User: My target is an Immunity protein 35 domain-containing protein from Flavobacteriales: MMITKEEAYHKIKSYLDKNINYSSIDSVDKIALTLKDEMAYPIAYGKYKGEKINYYAISYGEIWGMEERSMGILIHAKSGEILYIITPHGYLDIDEEE

The starting design is an antibody Fv: VH: QVQLQESGAGLVKPSETLSLTCGVAGGSVTDQFHSWIRQPPGKGLEWIGEINTVISPTYNPSLKSRVTISVDTSKSQFSLKLSSVTAADTAVYYCARLELLSGTYAQIAYWGQGTLVTVSS VL: DIQMTQSPSILSASVGDRVTITCRASQSIGNYLAWYQQKPGKAPTLVIYDATNLLSGVPSRFSGTESGTEFTLTISSLQPDDFATYYCQQSGNTVITFGQGTKLEIK

Folding the sequences together gives this model.
Amino acid sequence: MMITKEEAYHKIKSYLDKNINYSSIDSVDKIALTLKDEMAYPIAYGKYKGEKINYYAISYGEIWGMEERSMGILIHAKSGEILYIITPHGYLDIDEEE
Amino acid sequence: QVQLQESGAGLVKPSETLSLTCGVAGGSVTDQFHSWIRQPPGKGLEWIGEINTVISPTYNPSLKSRVTISVDTSKSQFSLKLSSVTAADTAVYYCARLELLSGTYAQIAYWGQGTLVTVSS
Amino acid sequence: DIQMTQSPSILSASVGDRVTITCRASQSIGNYLAWYQQKPGKAPTLVIYDATNLLSGVPSRFSGTESGTEFTLTISSLQPDDFATYYCQQSGNTVITFGQGTKLEIK
Repeated sequence: MMITKEEAYHKIKSYLDKNINYSSIDSVDKIALTLKDEMAYPIAYGKYKGEKINYYAISYGEIWGMEERSMGILIHAKSGEILYIITPHGYLDIDEEE
Repeated sequence: QVQLQESGAGLVKPSETLSLTCGVAGGSVTDQFHSWIRQPPGKGLEWIGEINTVISPTYNPSLKSRVTISVDTSKSQFSLKLSSVTAADTAVYYCARLELLSGTYAQIAYWGQGTLVTVSS
Repeated sequence: DIQMTQSPSILSASVGDRVTITCRASQSIGNYLAWYQQKPGKAPTLVIYDATNLLSGVPSRFSGTESGTEFTLTISSLQPDDFATYYCQQSGNTVITFGQGTKLEIK
């Protein structure tokens, strides 16, 4: 049973509000669902690297110098586990809580 | 394993739009980083921009007003459009793919063989 | 934009020589620096990533260093296959920039 777009959005926003000094976040209607059965290749980074999974992704902005950087954040569509952040040119791990 | 191949017209008239496509074999075009780089004959490398389907594309500020990079996942391709070209846009155009080699930071690791685009009347 | 100033523009050397090419960044870029080799008519190929890490399959005579905003590529004993143009490339921010290149020529 997959979580809804709204549930994914709230989990992501809660994480960003606590941990990231972001400048903007796309609206919930911009959150994208990727289905594992439609993936040609598996997840590229992190805990699920090499697996095909259902996940949601949304972009947010972060100010660096004079520009707003576009960042991406992925969340497992079933468990609601936040997977990792996509940056220009790379990836960031998610801070873990106790 | 991952192979990249540029395709498109090698001759473009001034003021028109340069349009190139890069086919990606052996790897996904989604949630991965891909890039366009160009090199005018006898000159250095100039990064044009980078795309990942999750985040907004980033572009070289000197080209940003004229450039669009896009992905067609159904064809396993990404594309470059550069509008309002002049002779200064004559260059070899490379498509490229970034890969993690270590850590969390991707590097341009796979390059197409390049295609010359000449802007001439 | 982060500017990369690469020197020298042309380097003449003989087989067996030790050569060093330098890039200086206009601001801090951490270790987000790569070196590329390009032979005439060919695409560039990656040599060094993360400033100091040698790509697998590249000969061990190549090495990279980092000190503040200054980065070097050194070839300890130049071989015929090493005559090429070399570029540094920074990715410390959203905009990727290359140095202007160093053409390494046979003396």

How does it sit on the target?

Expert: With each chain numbered sequentially, heavy-chain Phe33, Val54 and Ile55 lie against the target's strands around Ile86. Target His89, in a loop, is surrounded by heavy-chain Glu50, Tyr105 and Ala106 and the light chain's CDR-L3. CDR-H3 also meets target Tyr45 and Tyr91, while CDR-H1 reaches target Tyr41. All structures and binding outcomes here are computed rather than measured.

User: A colleague thinks changing heavy-chain aspartate 31 to asparagine and serine 56 to lysine weakens binding. Is that true?

Expert: No, predicted binding is much stronger, and this variant becomes the parent sequence. In CDR-H1, Asp31 only grazes the target, whereas the neutral Asn31 hydrogen-bonds to target Tyr84. In CDR-H2, Lys56 keeps serine's backbone hydrogen bond to target Ser70 and adds packing against it. Either new contact could help, but the changes come together, so neither gets sole credit.

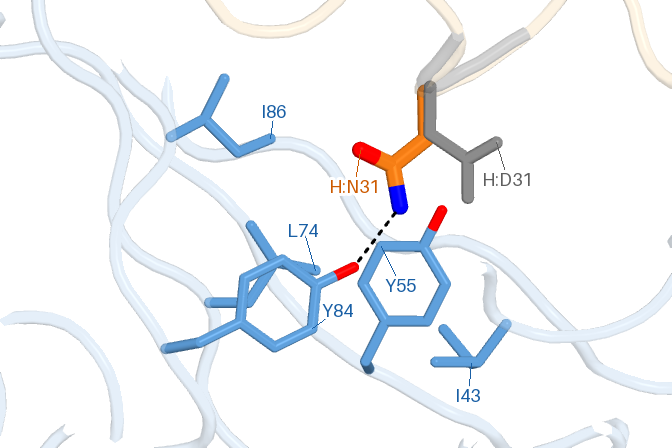
Heavy-chain aspartate 31 (gray) to asparagine (orange), with target Tyr55, Leu74 and Tyr84 in blue. Each close-up shows one of several predicted models, with close polar atoms joined by dashes; the discussion ignores those that don't recur across predictions.

User: Does changing heavy-chain isoleucine 55 to glutamine and light-chain isoleucine 96 to asparagine enhance affinity over the parent sequence?

Expert: No, predicted affinity is greatly diminished, so both isoleucines stay. Heavy-chain Ile55 rests against target Ser70, Met71, Ile86 and Pro88, and light-chain Ile96 against target His89. The variant cannot be placed reliably, so its contacts are unknown. Polar amides probably substitute poorly for this hydrophobic packing, though either change could be responsible.

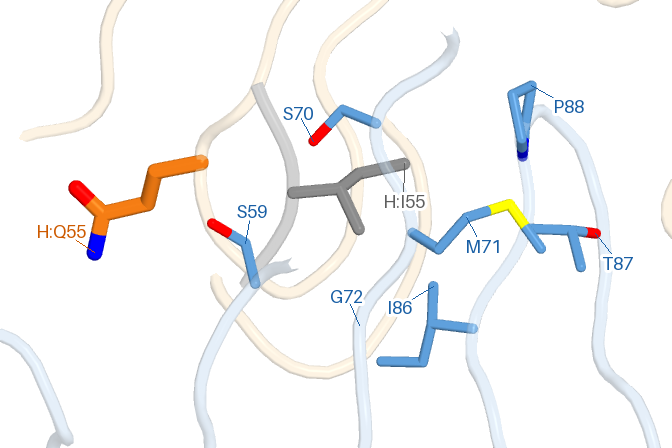
Heavy-chain isoleucine 55 to glutamine, laid onto the parent's pose near target Ser70, Met71 and Ile86.

User: Give me a call on heavy-chain tyrosine 105 to glutamine: keep, cut, or indifferent?

Expert: Keep; predicted binding improves, and Gln105 joins the parent sequence. Both side chains lie against target His89 from CDR-H3, so that contact does not appear to need an aromatic ring. The contacts don't explain why glutamine does better.

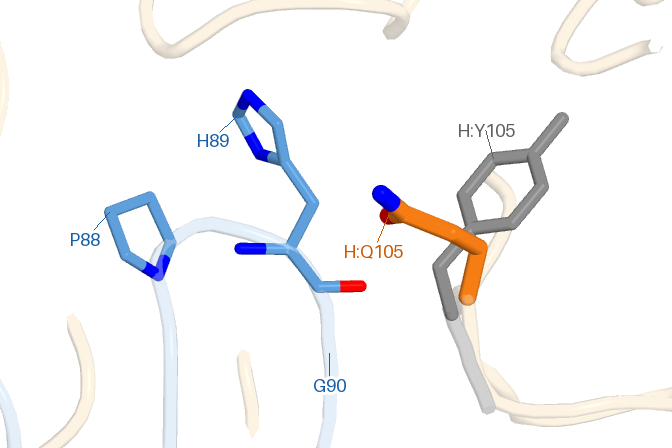
Heavy-chain tyrosine 105 to glutamine, beside target Pro88, His89 and Gly90.

User: Does heavy-chain glutamate 50 to phenylalanine bind more poorly, as my colleague thinks?

Expert: Yes, it is predicted to bind far more poorly, so Glu50 stays. Glutamate hydrogen-bonds to both the backbone and the side chain of target His89, while phenylalanine only packs there. Light-chain Ser91, Thr94 and Ile96 also lose contacts with that histidine, suggesting that the bulky ring disturbs the whole pocket.

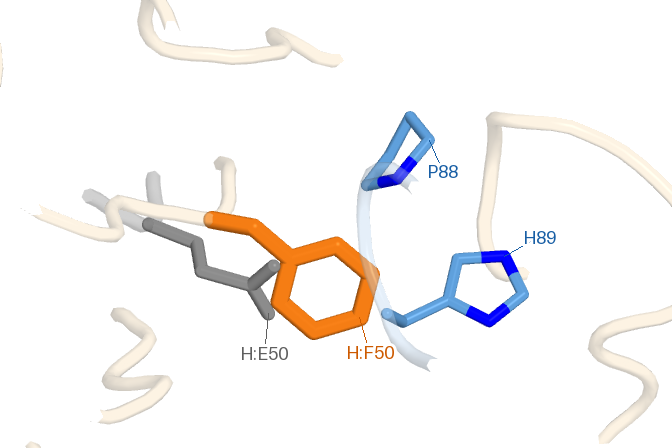
Heavy-chain glutamate 50 to phenylalanine, beside target Pro88 and His89.

User: Does heavy-chain valine 54 to phenylalanine enhance affinity?

Expert: No, predicted affinity is comparable, and the parent sequence stands. Valine sits on target Ala57, Gly72 and Ile86. The ring gives up Gly72 but reaches target Ala32 and Tyr55, perhaps an even trade.

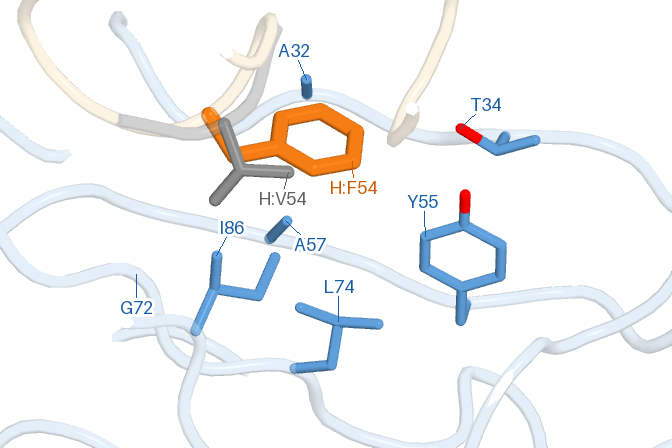
Heavy-chain valine 54 to phenylalanine, among target Ala32, Tyr55, Ala57, Gly72 and Ile86.

User: What is your call on heavy-chain lysine 56 to alanine?

Expert: Cut; modelled binding worsens. The backbone hydrogen bond to target Ser70 survives, but the packing against it goes. That suggests lysine's longer side chain contributes something of its own.

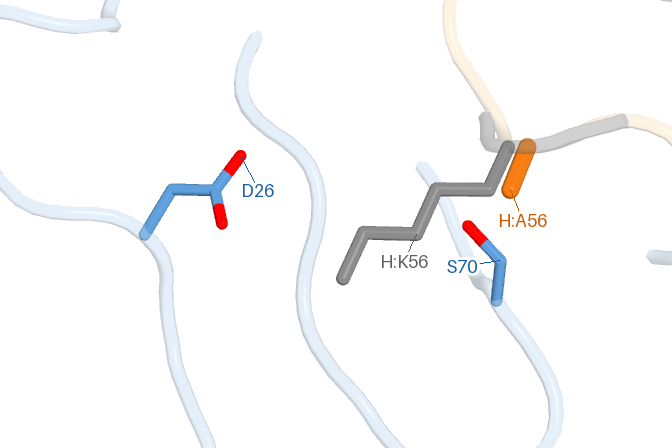
Heavy-chain lysine 56 to alanine, with target Asp26 and Ser70.

User: My colleague expects weaker binding from heavy-chain glycine 26 to tryptophan plus asparagine 31 to phenylalanine. Do you agree?

Expert: Yes, predicted binding is far weaker, and neither change is kept. In the parent, Gly26 makes a backbone hydrogen bond to target Tyr41, which Trp26 merely brushes. Phe31 trades the hydrogen bond to target Tyr84 for packing against target Met39, Ile43, Tyr55 and Leu74, and heavy-chain Ile55 gains contact with target Pro88. The added packing apparently fails to compensate, though the two changes cannot be judged separately.

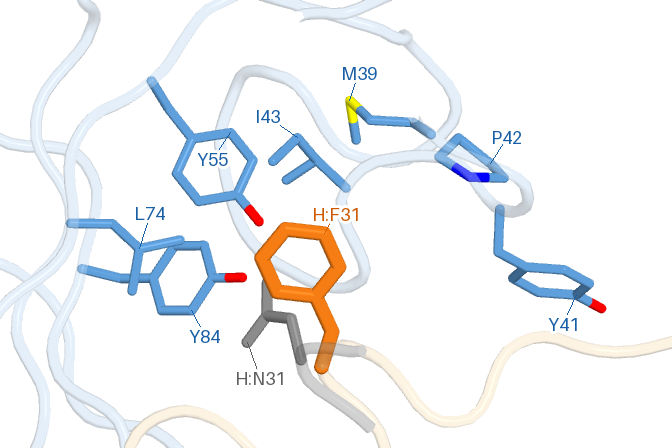
Heavy-chain asparagine 31 to phenylalanine, among target Met39, Ile43, Tyr55, Leu74 and Tyr84.

User: Is affinity enhanced by light-chain isoleucine 96 to histidine?

Expert: No, computed affinity falls sharply, so Ile96 stays. Isoleucine presses against target His89, whereas the new histidine hardly engages it or target Pro88. Target His89 also loses a hydrogen bond from heavy-chain Glu50 and packing from heavy-chain Phe33 and light-chain Ser91. A polar ring seems to fit this pocket poorly.

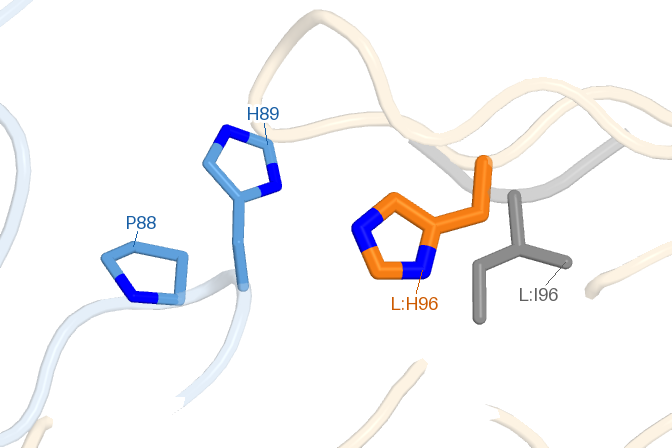
Light-chain isoleucine 96 to histidine, beside target Pro88 and His89.

User: Keep, cut, or indifferent on heavy-chain valine 54 to alanine?

Expert: Cut; predicted binding is much worse. Alanine retains target Ile86 but loses Ala57 and Gly72, probably leaving a gap over the strands. A new hydrogen bond from heavy-chain Asn31 to target Tyr55 does not rescue it.

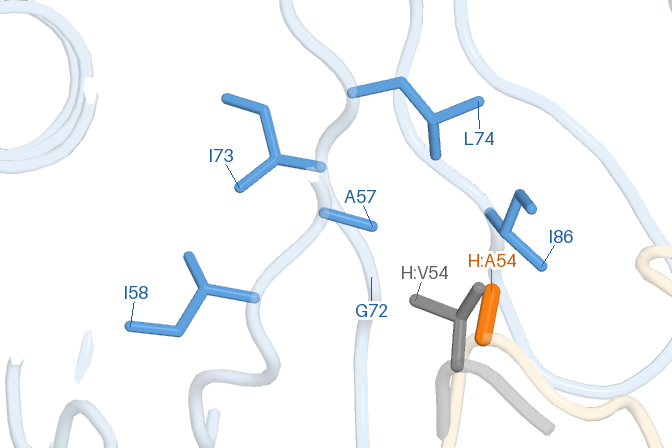
Heavy-chain valine 54 to alanine, with target Ala57, Gly72 and Ile86.

User: Is my colleague right that heavy-chain glycine 27 to valine weakens binding?

Expert: Yes, the predicted loss is large, and Gly27 stays. Both residues make the backbone hydrogen bond to target Tyr41, so the contacts offer no explanation. Glycine may allow a CDR-H1 backbone shape that branched valine strains.

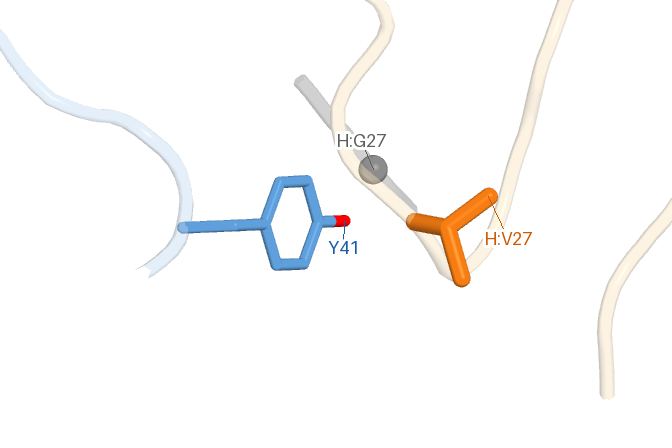
Heavy-chain glycine 27 to valine, beside target Tyr41.

User: Does heavy-chain threonine 30 to valine show enhanced affinity?

Expert: Yes, predicted affinity is enhanced, and Val30 enters the parent sequence. Threonine has no consistent target contact, and valine, with a methyl in place of the hydroxyl, only skims target Tyr55. Heavy-chain Gly26 also loses its hydrogen bond to target Tyr41. The loop may settle differently, but these contacts don't account for the gain.

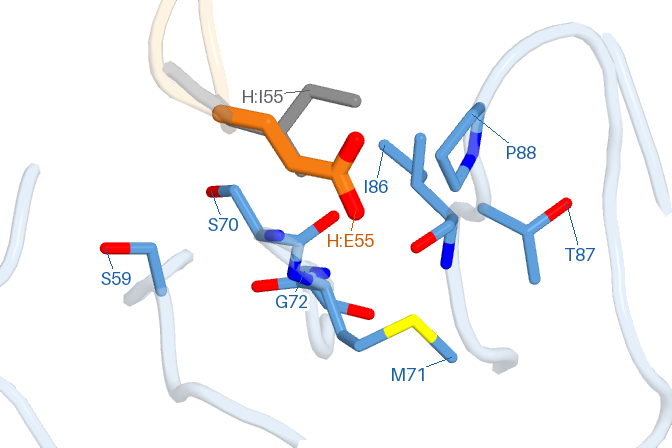
Heavy-chain isoleucine 55 to glutamate, laid onto the earlier parent's pose near target Ser70, Met71 and Ile86.

User: In order, one variant comes just before that change, on the parent that still has heavy-chain Thr30: heavy-chain isoleucine 55 to glutamate with glutamine 105 to alanine. What is your call?

Expert: Cut; predicted binding is far worse than that parent's. Ile55 covers target Ser70, Met71 and Ile86, and Gln105 touches target His89, but the variant has no dependable placement. Burying a charge on that largely nonpolar patch is plausibly costly, although shortening Gln105 may also matter. Of these two variants, only the one with Val30 carries forward.

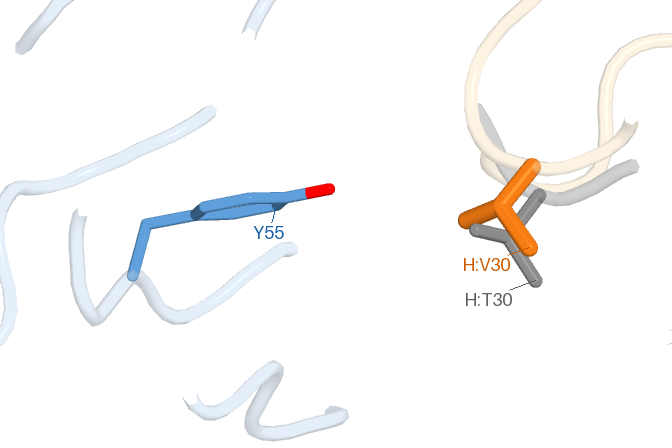
Heavy-chain threonine 30 to valine, beside target Tyr55.

User: On the parent with Val30, my colleague thinks heavy-chain glutamine 32 to tryptophan binds more poorly. Is that so?

Expert: Yes, modelled binding is much poorer, so Gln32 stays. Glutamine scarcely reaches target Ala44, while tryptophan packs against it. The added contact doesn't explain the loss; the large ring may be hard for CDR-H1 to accommodate.

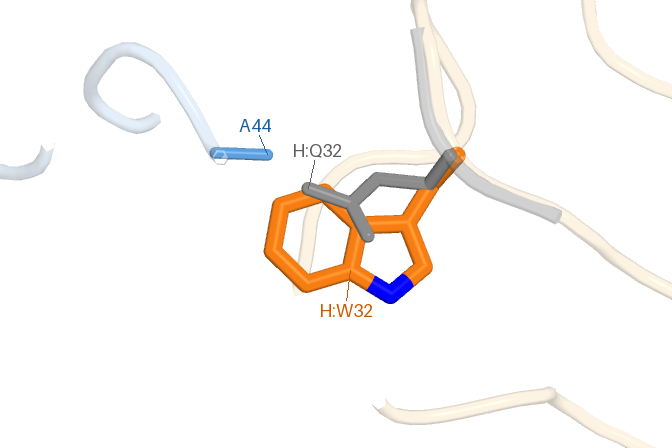
Heavy-chain glutamine 32 to tryptophan, beside target Ala44.

User: Does heavy-chain lysine 56 to glutamine raise affinity?

Expert: No, expected affinity is comparable, and Lys56 remains. Glutamine preserves both the backbone hydrogen bond and the packing at target Ser70, although light-chain Ser91 loses contact with target His89. Given alanine's result, side-chain length seems to matter more here than positive charge.

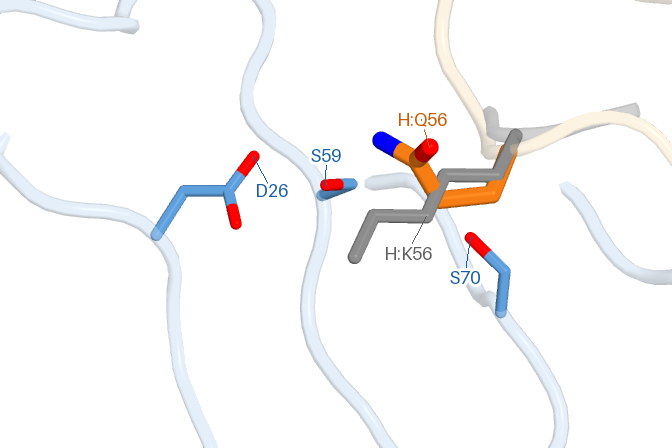
Heavy-chain lysine 56 to glutamine, with target Asp26, Ser59 and Ser70.

User: What is your call on heavy-chain valine 54 to phenylalanine in the current parent sequence?

Expert: Cut; this time predicted binding worsens. The ring again keeps target Ala57 and Ile86 and exchanges Gly72 for Tyr55, but now misses target Ala32. That may tip a previously even trade, so a change's effect can depend on the surrounding sequence.

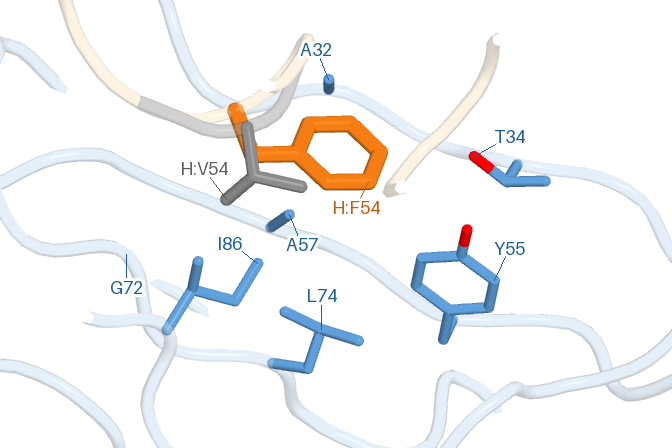
Heavy-chain valine 54 to phenylalanine, with target Ala32, Tyr55, Ala57, Gly72 and Ile86.

User: Is heavy-chain phenylalanine 33 to methionine weaker, as my colleague suspects?

Expert: Yes, predicted binding is far weaker, and Phe33 stays. Its ring spans target Ile86, Thr87, His89, Gly90 and Tyr91, all of which methionine touches only lightly. A flexible chain probably cannot replace that broad, flat surface, even though heavy-chain Gly26 regains its bond to target Tyr41 and light-chain Thr94 gains packing against target Arg69.

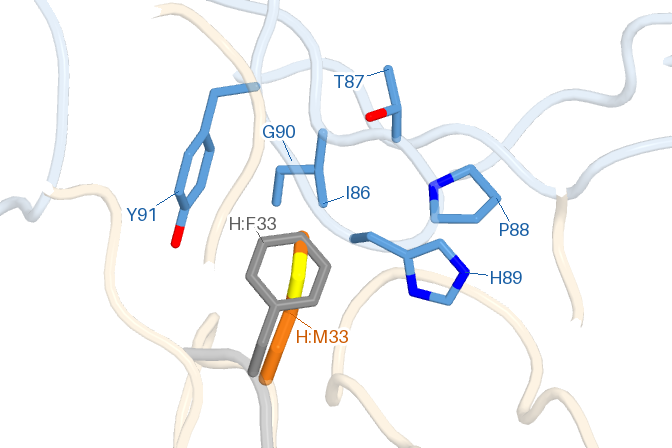
Heavy-chain phenylalanine 33 to methionine, along target Ile86 through Tyr91.

User: Which design ranks best overall?

Expert: The best carries heavy-chain Val30, Asn31, Lys56 and Gln105. It is predicted to bind far better than the start, with a confidently modelled interface.

Its sequence is: VH: QVQLQESGAGLVKPSETLSLTCGVAGGSVVNQFHSWIRQPPGKGLEWIGEINTVIKPTYNPSLKSRVTISVDTSKSQFSLKLSSVTAADTAVYYCARLELLSGTQAQIAYWGQGTLVTVSS VL: DIQMTQSPSILSASVGDRVTITCRASQSIGNYLAWYQQKPGKAPTLVIYDATNLLSGVPSRFSGTESGTEFTLTISSLQPDDFATYYCQQSGNTVITFGQGTKLEIK

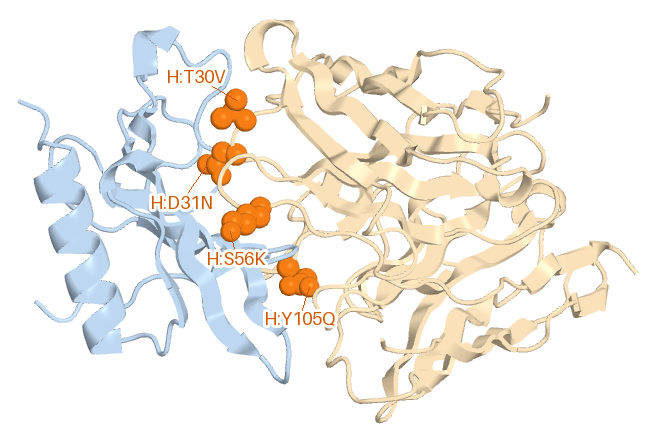
The final complex, with the target pale blue, the binder pale orange and side chains that differ from the start as orange spheres.

User: What does this target want from a binder?

Expert: The predictions favor a snug pocket for target His89, with hydrogen bonds from heavy-chain Glu50, an aromatic ring at heavy-chain 33 and aliphatic packing from light-chain Ile96. Beside it, glutamine is preferred to tyrosine at heavy-chain 105.

Over the target's strands, they favor a medium hydrophobic side chain at heavy-chain 54 and a long one, lysine or glutamine, at 56. Heavy-chain Val30 helps for unclear reasons, while support for heavy-chain Asn31 and Ile55 comes only from paired changes.

They disfavor new rings at heavy-chain 50 or light-chain 96, shrinking heavy-chain Val54, and added bulk at heavy-chain 27 or 32. More contact alone does not ensure better predicted binding.